# Tuning an antibody Fv against a possible sterol transfer protein

The target is a possible sterol transfer protein from Rhodococcus, or perhaps one domain of it.

Target sequence: MTKQLLSEEWIKEYGELWNTTPETTEGTSDLTVTIVYRVAEDTDNRRAQINLENGEVVYAGAVQEDKEPDFTLTAKLDVWRQFADGKLRAQRAIMMKKLKFDGPLMVALSHLSGLEAALGLFGRVTETEWS

Starting Fv, with heavy (H:) and light (L:) chains each numbered sequentially: VH: QVQLQQSDAELVKPGASVKISCKASGYTFTFSPIHWVKQKPEQGLEWIGYILRLSGITKYNEKFKGKATLTADKSSSTAYMQLNSLTSEDSAVYFCKMNIRKYWGQGTTLTVSS VL: DIVMTQSQKFMSTSLGNRVSVTCKASQNIGSYLAWFQQKPGQSPKTLIYSASNRLSGVPDRFTGSGSGTDFTLTINNVQSEDLAEYFCQQLSTLPYTFGGGTKLEIK

In silico complex, binder last:
């Protein structure tokens, strides 16, 4: 059964994959933060949130409106697909203005390998609907 | 405090099947996959596979495909491993573990005896 | 599959000594290695994750080091309760393979 990118079922599997993946869990092990992913210029307004406690996902679901997230990553649908296919790196995407990154820069830079792994997980969620 | 409670030891005949359970208690880590590990005396540890409890998605060590089937019951925070077509080579202690690096169940001893 | 080799099956030492348990991976696994302690009749207990990070509650006399293919668990000031078998496990690539174990005996 296909899942729309960043839908509730999609982000729940993403969170489960995060927690079995050492590149994400250990790459973010000293982070307790909230992350929102968004599709830019999207008629369906696709977005989702994960909450980390010491590098482990403890929430994955709809954006929680009661608190501003620590990080927001925004990209067009085709850019998210490029991350999923392993054809684009976060640093290059930010430089090319394909990925909008909102949040504390020094925290992101000190955990860049873990955040790169987080983008790669987009390609591991099964049966993603990219339309 | 998180604990993984496994079902009791089993004594079974060759050719039978067995289903071992693993229940999380304390805090339920809904997004934490359950991994399964086999230990034979003097032979060390082997990773069997994992299950993503919410999605039901499984990954198996190729060695255990067809031998082990991993399932989960979302409502009871319980994961299961079924072992089929048992032989004496399946006699071992089986562990579940949550979060690849931290939490282990107490183990379930399986004895396959004719 | 990545082969994890613990070349010493048995080690013997005296209280207060320093011992090192080694683990070698058949290919580069970065720092994605864990160390486990298993006392007789018990389930394994995680000591070290990410090659060098002690889990909370693990005494600081246990240290992990190494990256790539060569890894070491060092136990300083060995205590009687350290009688156990020690295993490494790589967590880089499925299937997540274990070393064969090293049994530590205290004279």

Nothing here is measured in a lab: every structure is computed, and every effect is judged from a model's prediction of the interface.

## Step 1: H:L52E

What happens when H:L52E puts a charge into CDR-H2? The variant ranks far worse, and the starting design remains the incumbent, the best so far.

H:L52 rests against target E16 and L17, whereas the variant cannot be placed reliably on the target. A carboxylate here would probably repel E16 and make a poor partner for the nonpolar L17.

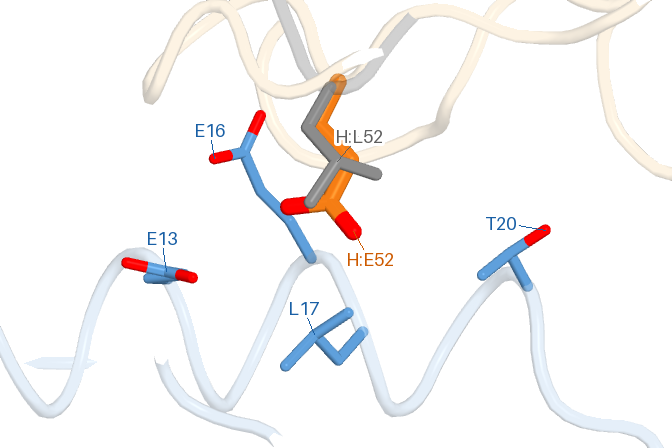
H:L52E is overlaid on the earlier pose near target E13, E16, L17 and T20, with the old side chain in gray, the new one in orange and target residues in blue. Dashes in these pictures mark polar contacts in a single prediction; only those that persist from model to model count as bonds in the text.

## Step 2: H:I57V and H:I100L

How does the Fv respond to H:I57V in CDR-H2 together with H:I100L in CDR-H3? It is predicted to bind more tightly, and this variant becomes the incumbent.

H:I100 has no consistent target contact, but leucine, branching farther from the backbone, reaches target E56. The shorter H:V57 only grazes target E13 and T126, where isoleucine lay against E13. Elsewhere, H:S55 gains contact with E13 and L:S50 nestles against target E26, while H:F31 loses target G15. The leucine's reach is a plausible source of the gain, though neither mutation is tested alone.

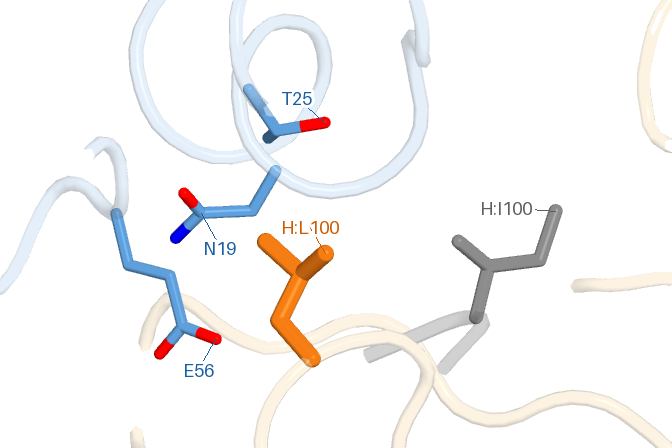
H:I100L is shown with target N19, T25 and E56, with the old binder overlaid on the new pose.

## Step 3: H:S32A, H:L54F and H:R101L

What comes of making all three heavy-chain CDRs more hydrophobic with H:S32A, H:L54F and H:R101L? Predicted affinity decreases sharply, so the incumbent stays.

H:R101 forms a salt bridge with target E56; leucine cannot, and meets target P22 instead. H:A32 loses a faint touch on target N19, while H:F54 keeps its contacts with E16 and adds target K12. The pose shifts: L:Y49 arrives at P22 and E26, and H:L52 at E13, but H:P33 leaves N19, H:Y50 leaves target T20 and L:Y32 leaves P22. The lost charge pair is one likely contributor.

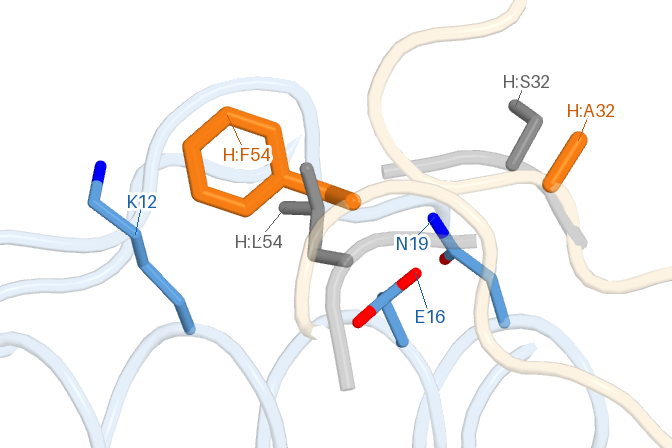
H:L54F and H:S32A are shown with target K12, E16 and N19.

## Step 4: H:P33H, H:L54G and L:Y32M

Where do H:P33H in CDR-H1, H:L54G in CDR-H2 and L:Y32M in CDR-L1 take the design? The calculation strongly disfavors them, and none is kept.

In the incumbent, H:P33 fits against target N19 and T20, H:L54 lies on E16 and hydrogen-bonds to it through the backbone, and L:Y32 covers target P22, E23 and E26. The variant has no dependable binding mode. Histidine may crowd the proline's site, and glycine removes a side chain while loosening its loop, but the three effects cannot be separated.

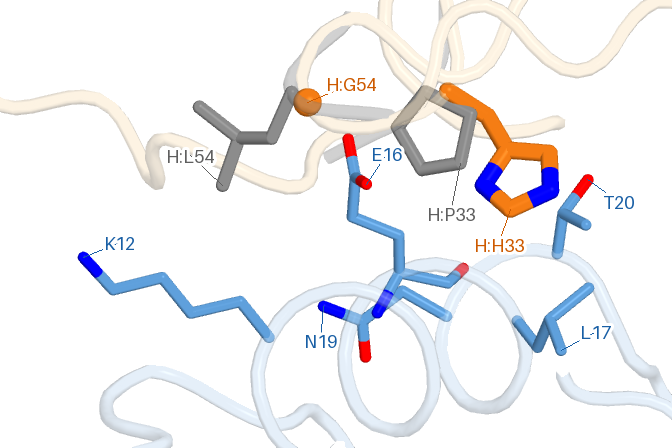
H:P33H and H:L54G are overlaid on the earlier pose beside target K12, E16, L17, N19 and T20.

## Step 5: H:T28N, L:N53K and L:Y96Q

What is the effect of H:T28N in CDR-H1, L:N53K in CDR-L2 and L:Y96Q in CDR-L3? The variant ranks better, and all three carry forward.

L:N53 makes no lasting contact, whereas the longer lysine hydrogen-bonds to S29 in a target loop. H:N28 brushes target V58, which threonine did not, and L:Q96 gives up the tyrosine's marginal contacts with T20 and P22. The new hydrogen bond may explain the improvement, although it arrives with two other changes.

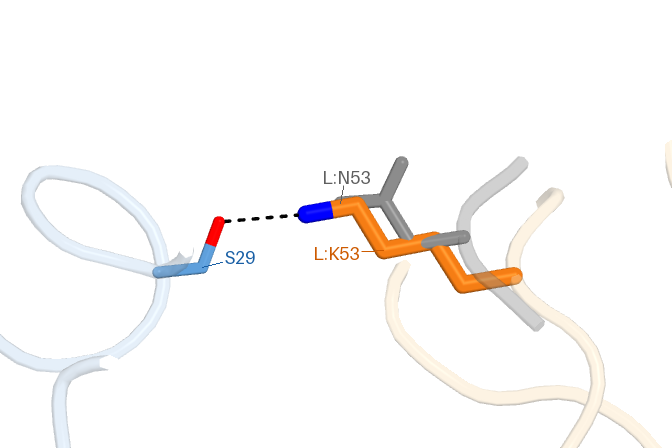
L:N53K is shown with target S29.

## Step 6: H:S55A, L:S31K and L:Y32Q

How does H:S55A in CDR-H2 fare alongside L:S31K and L:Y32Q in CDR-L1? This Fv is predicted to bind much more weakly, leaving the incumbent in place.

H:S55 hydrogen-bonds to target E16 through both backbone and hydroxyl. Alanine retains the backbone bond and the contact with E13, but has no hydroxyl to offer. L:Q32 keeps target P22 yet loses the tyrosine's contacts with E23 and E26. Despite its complementary charge, L:K31 only skims E26, as serine did. Either loss could account for the decline.

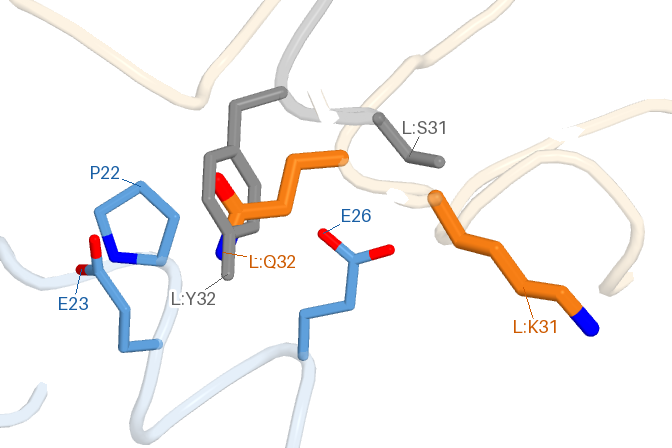
L:Y32Q and L:S31K are shown with target P22, E23 and E26.

## Step 7: L:G30N

What does L:G30N, alone in CDR-L1, do? Predicted affinity increases, giving a new incumbent.

Neither glycine nor asparagine holds a contact with the target, so the contacts do not explain this. Asparagine might restrict the loop that presents L:Y32, but that is conjecture.

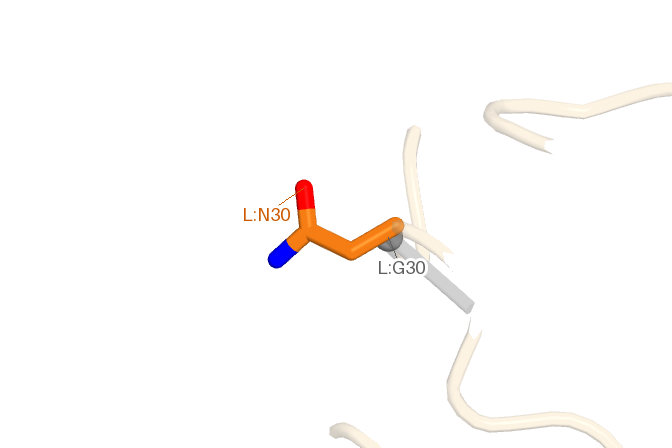
L:G30N is shown with no target residue close enough to draw.

## Step 8: H:Y50L and L:S31A

How do smaller side chains do, with H:Y50L in CDR-H2 and L:S31A in CDR-L1? The pair ranks worse and is dropped.

The H:Y50 ring leans on target T20, which leucine fails to reach, and L:A31 loses the serine's slight contact with E26. H:L52 picks up T20 but releases L17, while H:S55 and H:V57 both lose E13. The tyrosine may therefore help seat the rest of CDR-H2 against the target helix.

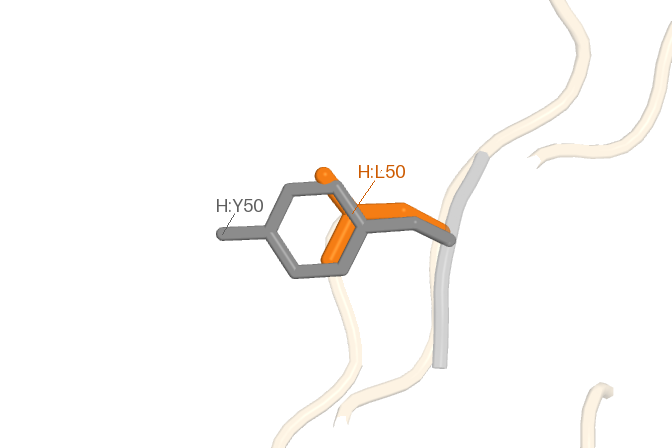
H:Y50L is shown with the old binder overlaid on the new pose and no target residue close enough to draw.

## Step 9: H:T30I, H:P33Y and H:Y50W

And what of larger side chains, with H:T30I and H:P33Y in CDR-H1 and H:Y50W in CDR-H2? They are heavily disfavored by the calculation, and the incumbent holds.

No trustworthy complex emerges. In the incumbent, H:T30 just reaches target E16, while H:P33 and H:Y50 both meet T20. Enlarging two residues that share one small threonine probably overfills the space. As in step 4, a ring larger than proline at H:33 accompanies the loss of the pose.

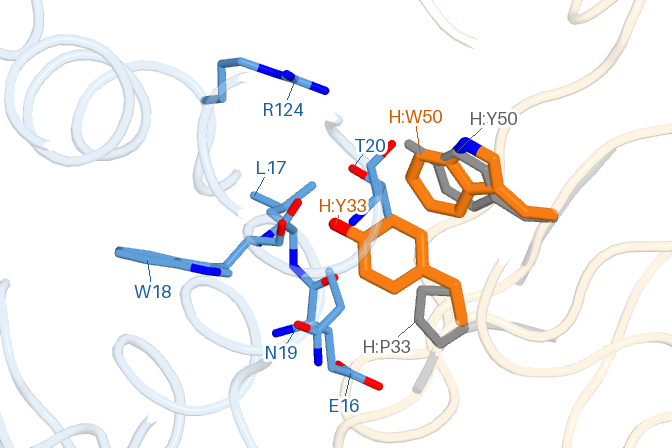
H:P33Y and H:Y50W are overlaid on the earlier pose near target E16, L17, W18, N19, T20 and R124.

## Step 10: H:V57I, L:I29V and L:L55H

What follows when H:V57I restores the original isoleucine, joined by L:I29V in CDR-L1 and L:L55H in CDR-L2? The calculation favors this set, which becomes the incumbent.

Valine and isoleucine at H:57 both contact target E13, and neither light-chain position engages the target before or after. H:L52 adds T20 to its contacts, hinting at a snugger CDR-H2, but the cause of the gain is unclear. Each residue at H:57 has now appeared in an improved design, so neither is clearly preferred.

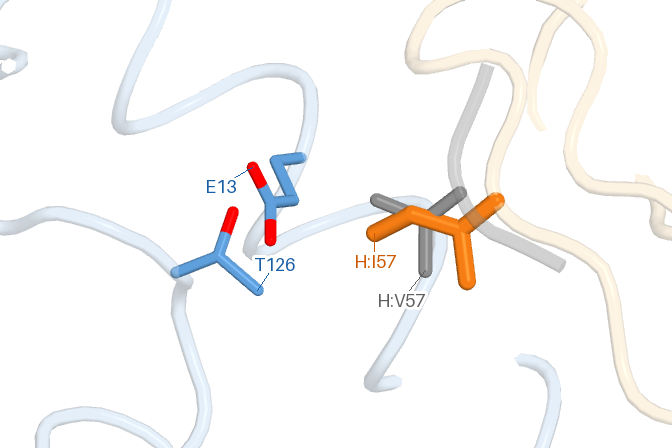
H:V57I is shown with target E13 and T126.

## Step 11: H:L100T and L:Y32K

How are the polar mutations H:L100T in CDR-H3 and L:Y32K in CDR-L1 received? Predicted affinity decreases greatly, and both are discarded.

By now H:L100 spans target N19, T25 and E56; the shorter threonine keeps only E56. L:K32 meets P22 and E26 as tyrosine does, but forms no salt bridge. H:R101 gains one with target E53, while H:S32 loses a hydrogen bond to E56 and H:L52 loses L17. The added charge pair apparently cannot make up for what is lost.

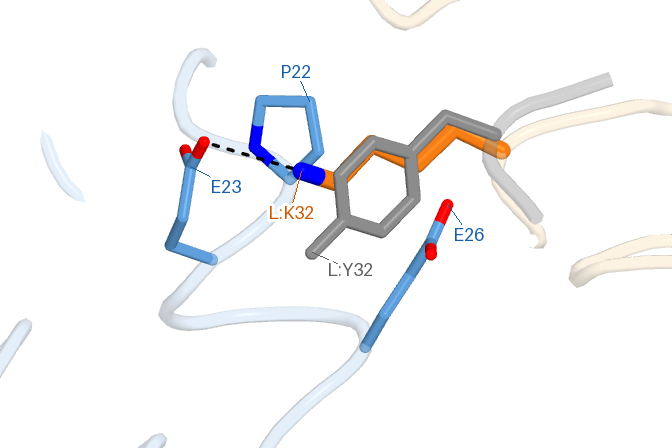
L:Y32K is shown with target P22, E23 and E26.

## Step 12: H:F31N, H:L54G and L:Y32F

What results from H:F31N in CDR-H1, H:L54G in CDR-H2 and L:Y32F in CDR-L1? The variant is predicted to bind far more weakly, so the incumbent is unchanged.

H:F31 sits between the target's helix, at K12 and G15, and its strand, at V57, V58, Y59 and A60. Asparagine loses all of this, keeping only the backbone hydrogen bond to N19. Likewise, H:G54 preserves its backbone bond to E16 but sheds the leucine's packing against K12 and E16. L:F32 retains P22 and E26 and adds E23. The heavy-chain losses are the likelier cause, suggesting that backbone bonds need nonpolar packing around them.

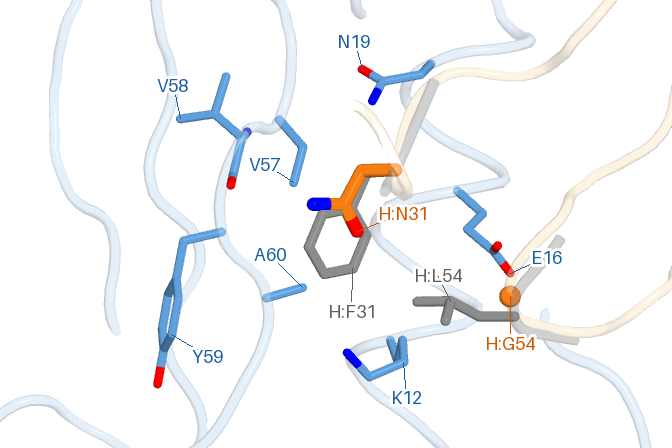
H:F31N and H:L54G are shown with target K12, E16, N19, V57, V58, Y59 and A60.

## Step 13: H:P33H, H:I57Y and L:K53Q

How does H:P33H perform in new company, with H:I57Y in CDR-H2 and L:K53Q in CDR-L2? It ranks far worse, and nothing carries forward.

The mutations replace the residues that contact target N19 and T20, E13, and S29, respectively, and the model finds no convincing placement. Every variant that enlarges H:P33 ends this way, which points to a cramped site or a need for proline's rigid backbone, though the position is never changed alone.

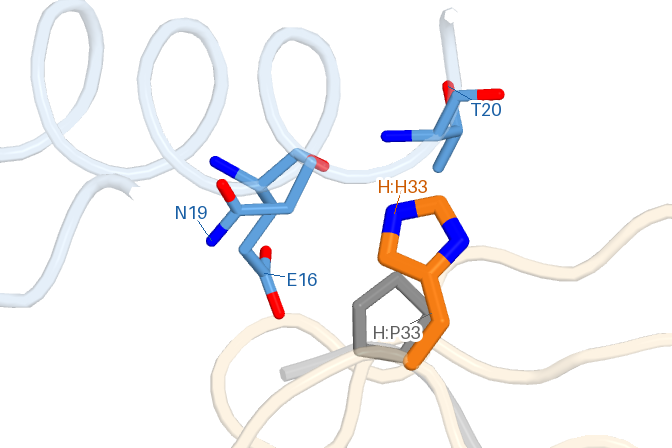
H:P33H is overlaid on the earlier pose beside target E16, N19 and T20.

## Step 14: H:F31D, H:L52E and L:Y32I

What do H:F31D in CDR-H1, H:L52E in CDR-H2 and L:Y32I in CDR-L1 bring? The calculation disfavors them by a wide margin, and the incumbent stands.

Again the binding mode is unresolved. Aspartate would put a charge where H:F31 fills a largely nonpolar site, glutamate replaces the leucine that meets target E16, L17 and T20, and isoleucine removes the ring over P22 and E26. H:L52E alone was enough to lose the pose in step 1, so this says little about the other two.

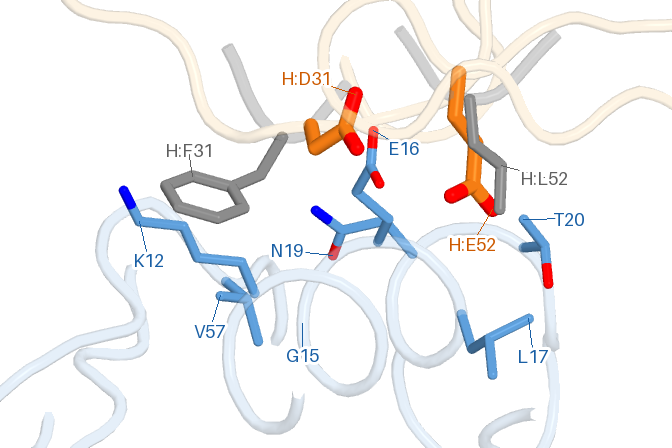
H:F31D and H:L52E are overlaid on the earlier pose near target K12, G15, E16, L17, N19, T20 and V57.

## What this target wants

The best design is the incumbent from step 10. It ranks far better than the start and has a confidently predicted interface. It carries H:T28N, H:I100L, L:I29V, L:G30N, L:N53K, L:L55H and L:Y96Q.

Final Fv: VH: QVQLQQSDAELVKPGASVKISCKASGYNFTFSPIHWVKQKPEQGLEWIGYILRLSGITKYNEKFKGKATLTADKSSSTAYMQLNSLTSEDSAVYFCKMNLRKYWGQGTTLTVSS VL: DIVMTQSQKFMSTSLGNRVSVTCKASQNVNSYLAWFQQKPGQSPKTLIYSASKRHSGVPDRFTGSGSGTDFTLTINNVQSEDLAEYFCQQLSTLPQTFGGGTKLEIK

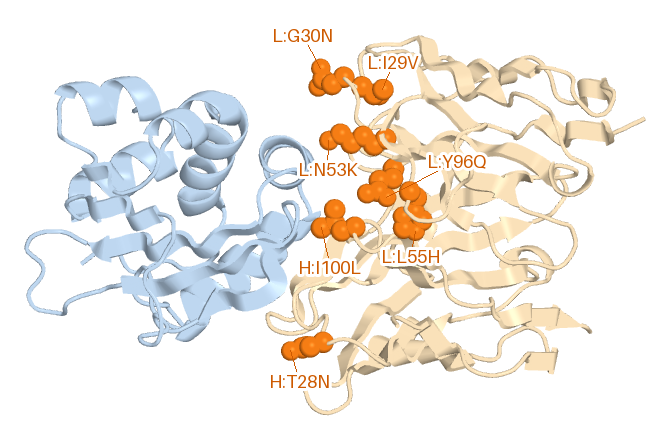
The final complex shows the target in pale blue and the binder in pale orange, with side chains that differ from the start as orange spheres.

The predictions favor a heavy chain fitted closely to the target helix from K12 to T20. That means an aromatic H:F31 between helix and strand, a compact H:P33 and the H:Y50 ring at T20, and nonpolar H:L52 and H:L54 around E16. The CDR-H2 backbone and the H:S55 hydroxyl supply E16 with hydrogen bonds, and H:57 accepts isoleucine or valine beside E13.

At target E56, the favored arrangement combines leucine at H:100, a positive H:R101 and a hydrogen bond from H:S32. On the light chain, it keeps L:Y32 over P22 and E26, with L:S50 hydrogen-bonding to E26 and a long L:K53 reaching S29.

The clearest thing to avoid is an acidic residue at H:52. With less certainty, since these changes come in groups, the predictions also disfavor enlarging H:P33, shrinking H:F31, H:Y50, H:L54 or H:L100, replacing L:Y32, and removing the H:S55 hydroxyl or the H:R101 charge.